A nanobody against Clostridium acylphosphatase

The starting design is a nanobody that lies across the strands of its target, acylphosphatase from Clostridium. Every structure here is predicted, and every verdict on binding is computed from those structures rather than measured.

Target sequence: MVRYYIIVDGRVQGVGFRFFCTMTARKYDLTGWVRNMENGMVEMEVQGDDSSITKYIKDIKKGNRFIRVDELYQKKIEILPNERTFTEKY

Starting design: EVKLVESGGGLVQPGGSLRLSCAASGFTFSMAILAWYRQTPGKQRDLVADIARYGSTVYGDSVKGRFTISRDNTKNTVYLQMNSLKPEDTAVYYCTAIIFRGRRLKGRTQSWGQGTQVTVSS

Computed backbone of the complex, before any changes:
């Protein structure tokens, strides 16, 4: 069980990226949250199995036709006990 | 101009407490990750604690349970409450900020304060 704080840049706002992150997190049984930043980046916290987070990061970097992730900042943080959901924050 | 100014250091007996403050200016404080590092002569700076924009924290193993980092975005200040101090906590303590500006992660910067001395001795 590990937890990461992540920031991404690129074409990541207004293109369904937060929804994409939410669905991808649920695919890998991860908990946490994702939120748009005021400067056009997107930030998130993801928690779960280390191998599942690796797969999650790989998938979100791949993006899709509308989503382009250019750079990713990643920082290990302390786990949050009893977190059960992955949510979009506003 | 980015400024980080630490205060609250000093001489304290083992088992005592100190509270360090770091006043920040010259950037949008809420757009930063804040941290405290410490350094003894001849060694590299070691992470003491850091705090993300939403309050998620990391602590160094040797201080976990004894130190608490906090931030007050209304006062542009990050704090380090140090309890149960030990002689091995003696060091210069530095405030640092990783500042996310603009749309690109490559444009982020890191700034450091000048440091404040903490000495734990009987």
């Amino acid at each position: 069980m590990v937890r990461y704080y992540i920031i991404v840049d690129g074409r990541v706002q207004g293109v369904g990226f937060r929804f994409f992150c939410t669905m991808t997190a649920r695919k890998y049984d991860l908990t946490g949250w994702v939120r748009n930043m005021e400067n056009g980046m997107v930030e998130m916290e993801v928690q779960g199995d280390d191998s599942s987070i690796t797969k999650y990061i790989k998938d979100i970097k791949k993006g899709n036709r509308f989503i382009r992730v250019d750079e990713l900042y990643q920082k290990k943080i302390e786990i949050l006990p009893n977190e059960r959901t992955f949510t979009e924050k506003y | 101009e980015v400024k980080l100014v630490e205060s609250g250091g000093g001489l304290v007996q083992p088992g005592g407490s100190l509270r360090l403050s770091c006043a920040a200016s010259g950037f949008t404080f809420s757009m930063a990750i804040l941290a405290w590092y410490r350094q003894t002569p001849g060694k590299q700076r070691d992470l003491v604690a850091d705090i993300a924009r939403y309050g998620s924290t990391v602590y160094g193993d040797s201080v976990k349970g004894r130190f608490t980092i906090s931030r007050d975005n209304t006062k542009n200040t990050v704090y380090l409450q140090m309890n149960s101090l030990k002689p091995e906590d003696t060091a210069v303590y530095y405030c640092t900020a990783i500042i996310f500006r603009g749309r690109r992660l490559k444009g982020r910067t890191q700034s450091w304060g000048q440091g404040t001395q903490v000495t734990v001795s009987s």

Numbering is sequential along each chain, not by an antibody scheme. The binder's Ile33 in CDR1 and Phe100 and Leu105 in CDR3 cover a patch that includes target Tyr5, Ile7, Met41 and Tyr73. In CDR2, Asp50 pairs with target Lys75, and Arg53 with target Glu38 and Glu43. Each round makes replacements in the template, the best binder design so far.

1. Gly102Pro replaces a CDR3 glycine whose backbone hydrogen-bonds to target Asn39. If tested, it should come out far behind the template. Proline rests against Asn39 without that bond, a loss that may matter in this setting.

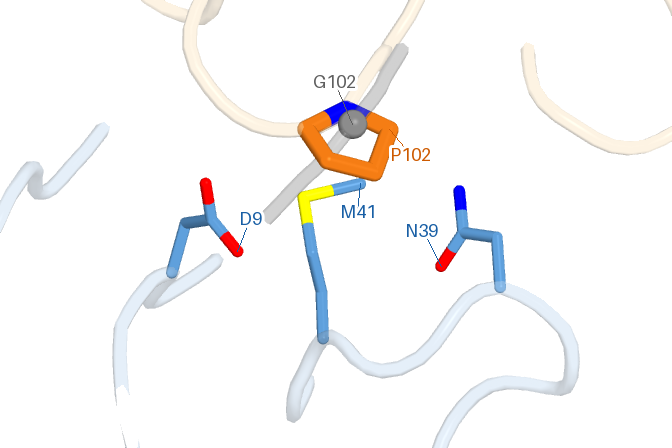
Gly102Pro by target Asp9, Asn39 and Met41, with the old binder laid onto the new pose (old side chain gray, new orange, target blue). Dashes in these pictures mark polar contacts in a single prediction; the text follows the consensus of the predictions, so the two can differ.

2. Tyr54Val + Thr57Val alters CDR2, where Tyr54 contacts target Arg35 and Glu43 and Thr57 grazes target Ile77 and Glu78. The pair is notable for impairing predicted binding. Val54 meets target Trp33 but gives up a hydrogen bond to Arg35, which may contribute, though neither replacement is isolated.

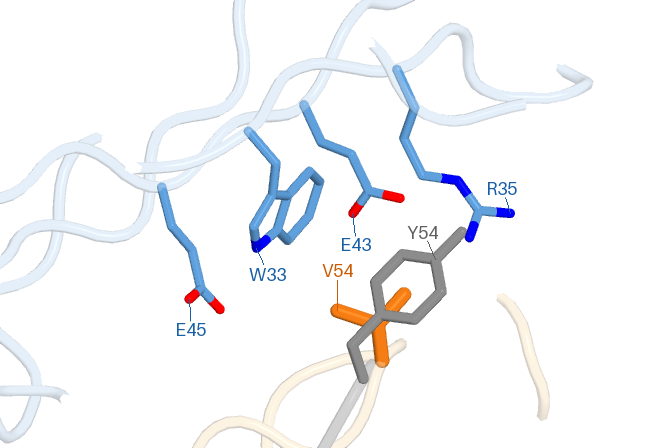
Tyr54Val among target Trp33, Arg35, Glu43 and Glu45.

3. Gly102Leu returns to the glycine bonded to target Asn39. The change seems to hurt predicted binding badly. Packing again takes the place of the backbone bond and apparently does not repay it.

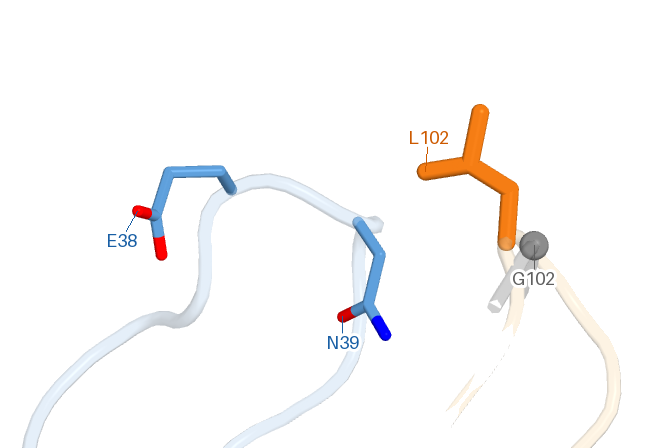
Gly102Leu beside target Glu38 and Asn39.

4. Arg103Leu + Arg108Leu removes CDR3 arginines that only brush the target, near its Asn39 and Tyr73 respectively. If tested, the pair should trail the template by far. No reliable bound arrangement emerges, and such light contacts do not explain why.

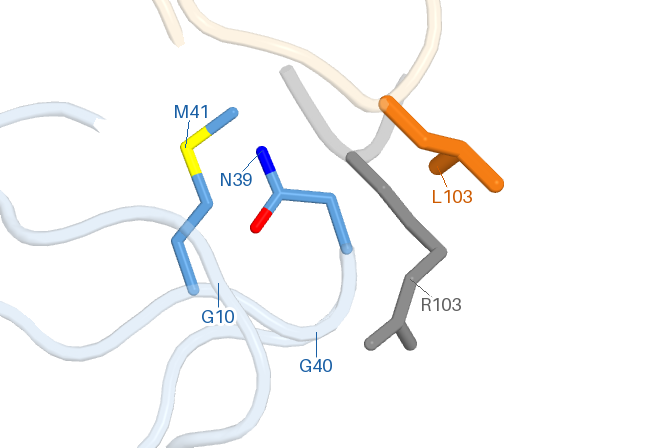
Arg103Leu with target Gly10, Asn39, Gly40 and Met41.

5. Val58Leu lengthens a CDR2 side chain resting on target Ile77. It is worth a look because it improves predicted binding, and it enters the template. Leucine also reaches target Lys76, while binder Ala52 and Ser56 settle against target Tyr5 and Ile77, suggesting a closer fit of CDR2.

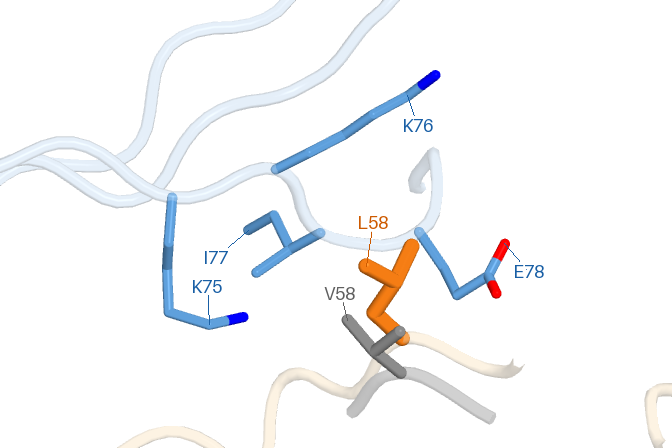
Val58Leu along target Lys75 to Glu78.

6. Ile33His + Phe100Ser changes an isoleucine lying on target Tyr5, Tyr73 and Lys75 and a phenylalanine lying on target Ile7 and Tyr73. The change seems to hurt severely in prediction. The binder has no dependable placement, plausibly because polar side chains cover this hydrophobic patch poorly.

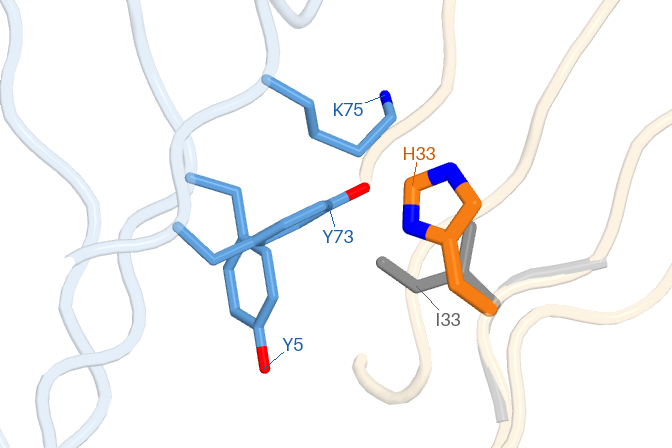
Ile33His, laid onto the earlier design's pose, with target Tyr5, Tyr73 and Lys75.

7. Phe100Tyr + Gly102Arg alters the ring on target Ile7 and Tyr73 and the glycine bonded to target Asn39. In a test it should fall far behind the template. Tyr100 keeps only Ile7, Arg102 finds no lasting partner, and binder Lys106 loses its salt bridge to target Glu71. Either replacement could be responsible.

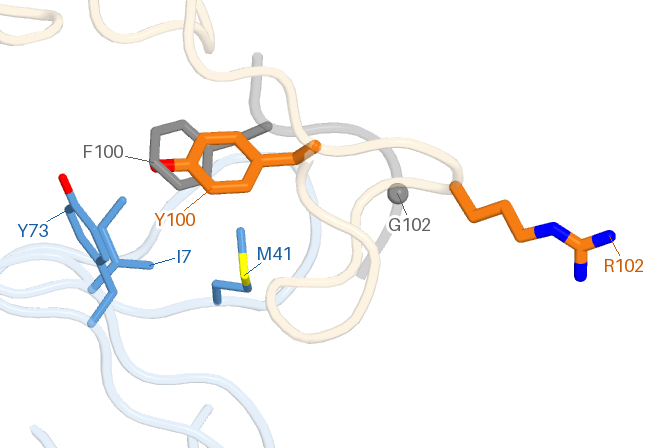
Phe100Tyr + Gly102Arg with target Ile7, Met41 and Tyr73.

8. Arg104Leu replaces a CDR3 residue that skims target Asp9 and Met41. It merits attention because it greatly impairs modelled binding. Leu104 moves onto the surface used by binder Leu105, and binder Lys106 leaves target Glu71. A second leucine may pull the loop out of register.

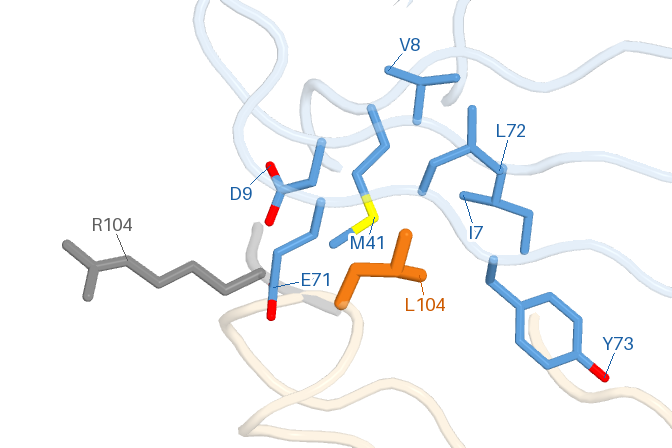
Arg104Leu with target Ile7 to Asp9, Met41 and Glu71 to Tyr73.

9. Asp50Gln + Leu105Phe changes the salt-bridge partner of target Lys75 and a leucine nestled among target Ile7, Asp9, Met41 and Tyr73. The change appears to hurt predicted binding greatly. Gln50 touches Lys75 without charge pairing, and Phe105 holds no stable contact. Both losses may count.

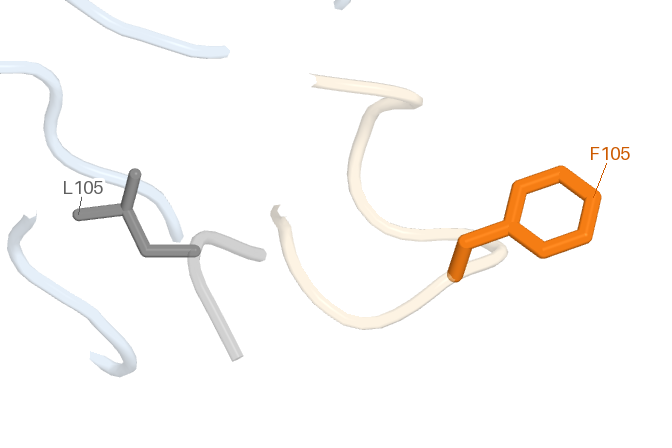
Leu105Phe, with the old binder laid onto the new pose and no target residue near enough to draw.

10. Phe100Leu removes the ring lying on target Ile7 and Tyr73. If tested, it should come out behind the template. Leucine retains only Ile7, so it is probably too small to span both.

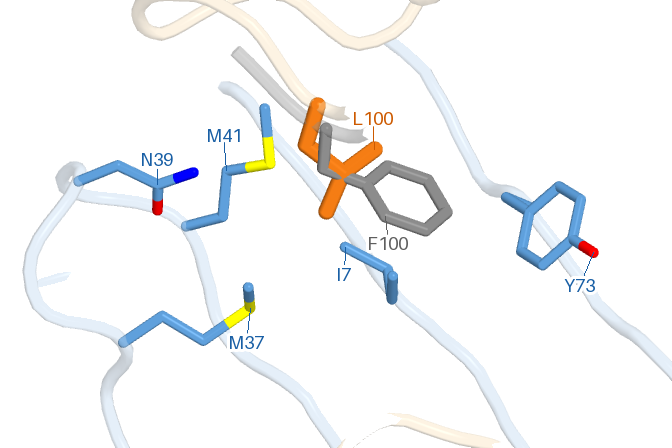
Phe100Leu with target Ile7, Met37, Asn39, Met41 and Tyr73.

11. Leu105Trp enlarges the leucine seated between target Ile7, Met41 and Tyr73. It is instructive because it sharply impairs predicted binding. Tryptophan fails to settle on the target, and binder Gly102 and Lys106 lose their bonds to it. As with phenylalanine, the ring seems too bulky for the site.

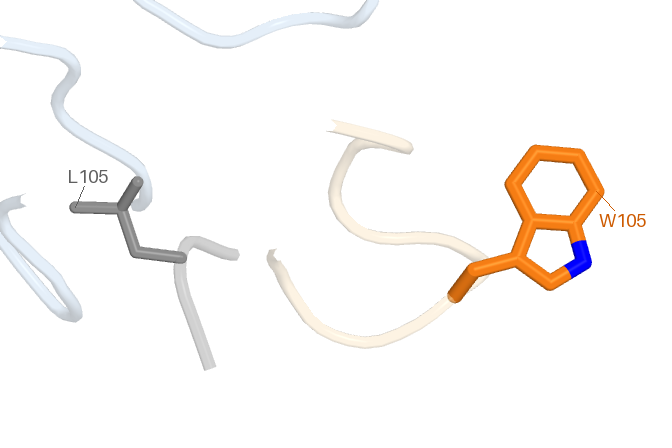
Leu105Trp, with the old binder laid onto the new pose and no target residue within drawing range.

12. Arg104Pro replaces the arginine lightly touching target Asp9 and Met41. The change seems to hurt modelled binding. Binder Arg103 gains a salt bridge to target Asp9, but binder Gly102 and Arg53 lose bonds to target Asn39 and Glu38. Proline's rigidity may reshape the loop.

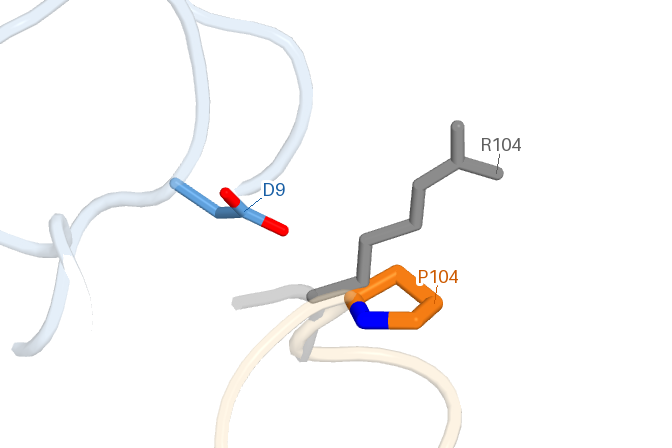
Arg104Pro near target Asp9.

13. Thr57Tyr alters a residue that in this template bonds backbone to backbone with target Glu78. If tested, it should finish about level with the template, which is retained. The bond persists, being a main-chain contact, and the added packing on Glu78 apparently brings little.

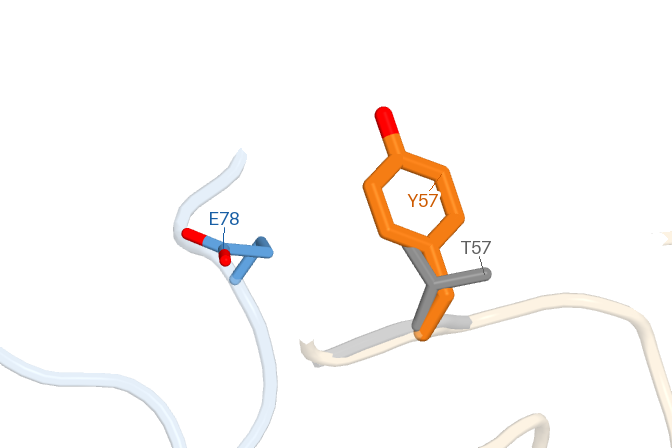
Thr57Tyr beside target Glu78.

14. Arg104Ser shortens the side chain at the fringe of target Asp9 and Met41. It is worth noting because it hardly moves predicted binding, and it is not kept. Serine stays equally peripheral, so the charge appears dispensable.

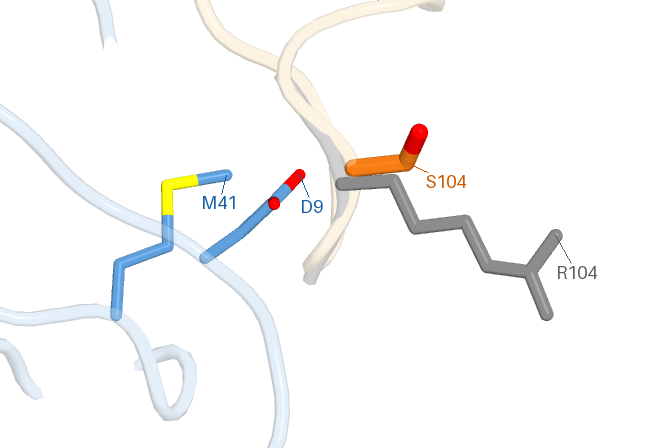
Arg104Ser near target Asp9 and Met41.

15. Tyr54Ser removes a ring leaning on target Arg35 and Glu43. The change seems to help predicted binding and joins the template. Serine touches target Trp33 and hydrogen-bonds to target Glu45. Valine also reaches Trp33 but cannot form that bond, which suggests the small side chain's hydroxyl matters.

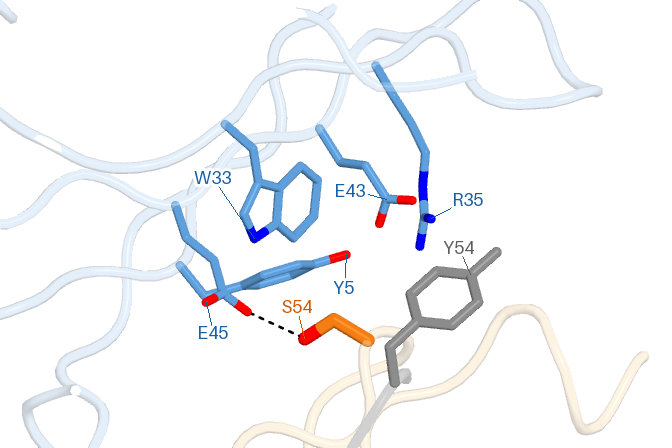
Tyr54Ser among target Tyr5, Trp33, Arg35, Glu43 and Glu45.

16. Thr57Leu + Arg103Tyr changes the threonine bonded to target Glu78 and an arginine now hydrogen-bonded to the backbone of target Gly10. If tested, it should lag behind the template. Leu57 preserves its backbone bond while Tyr103 makes only glancing contact, so position 103 is the likelier cause.

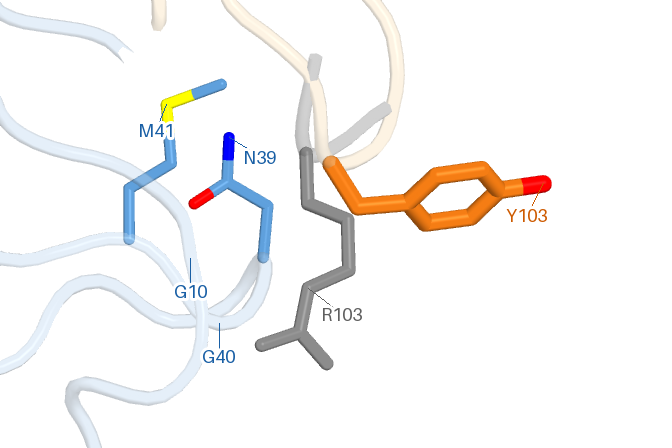
Arg103Tyr with target Gly10, Asn39, Gly40 and Met41.

17. Ala52Val + Gly102Pro alters an alanine against target Tyr5 and the glycine bonded to target Asn39. The pair deserves a look because it improves predicted binding, and both are kept. Val52 adds target Lys75, Pro102 lies on target Asn39 and Met41, and binder Arg103 takes over from Leu105 the backbone bond to target Asp9. Given round 1, proline's effect probably depends on its surroundings, though the two contributions cannot be separated.

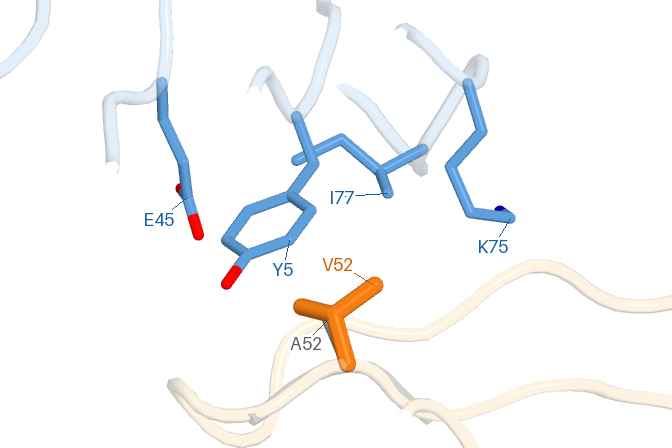
Ala52Val with target Tyr5, Glu45, Lys75 and Ile77.

The best design overall carries Ala52Val + Tyr54Ser + Val58Leu + Gly102Pro. It is predicted to bind far better than the start, with a confidently modelled interface.

Final design: EVKLVESGGGLVQPGGSLRLSCAASGFTFSMAILAWYRQTPGKQRDLVADIVRSGSTLYGDSVKGRFTISRDNTKNTVYLQMNSLKPEDTAVYYCTAIIFRPRRLKGRTQSWGQGTQVTVSS

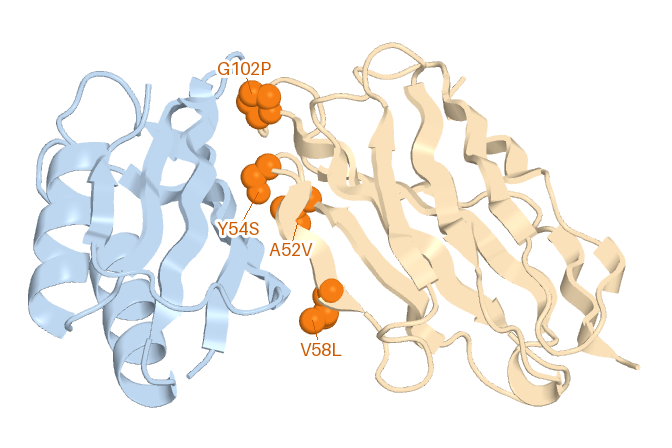
The final complex, with the target pale blue, the binder pale orange and side chains that differ from the start as orange spheres.

The predictions favor a hydrophobic center, with binder Ile33, Val52, Ile98 and Phe100 covering target Tyr5, Ile7, Met41 and Tyr73, and Leu58 reaching target Ile77. Around it they favor complementary charge: binder Asp50, Arg53 and Lys64 opposite target Lys75, Glu43 and Glu78. Small hydroxyl side chains at binder positions 54 and 56 suit target Glu45, while backbone bonds tie CDR2 to target Glu78 and CDR3 to target Asp9 and Asn39.

They disfavor making binder positions 33 and 100 polar together, trading Phe100 for leucine, and placing leucine or proline at 104. Both pairs that remove Arg103 also fare poorly. Other CDR3 preferences appear to depend on the template. Aromatic residues at 105 are disfavored where Leu105 is seated on the target, although it is not among the final design's main contacts. At 102, the predictions favor glycine in the earlier templates, and proline only in the company of Val52, Ser54 and Leu58.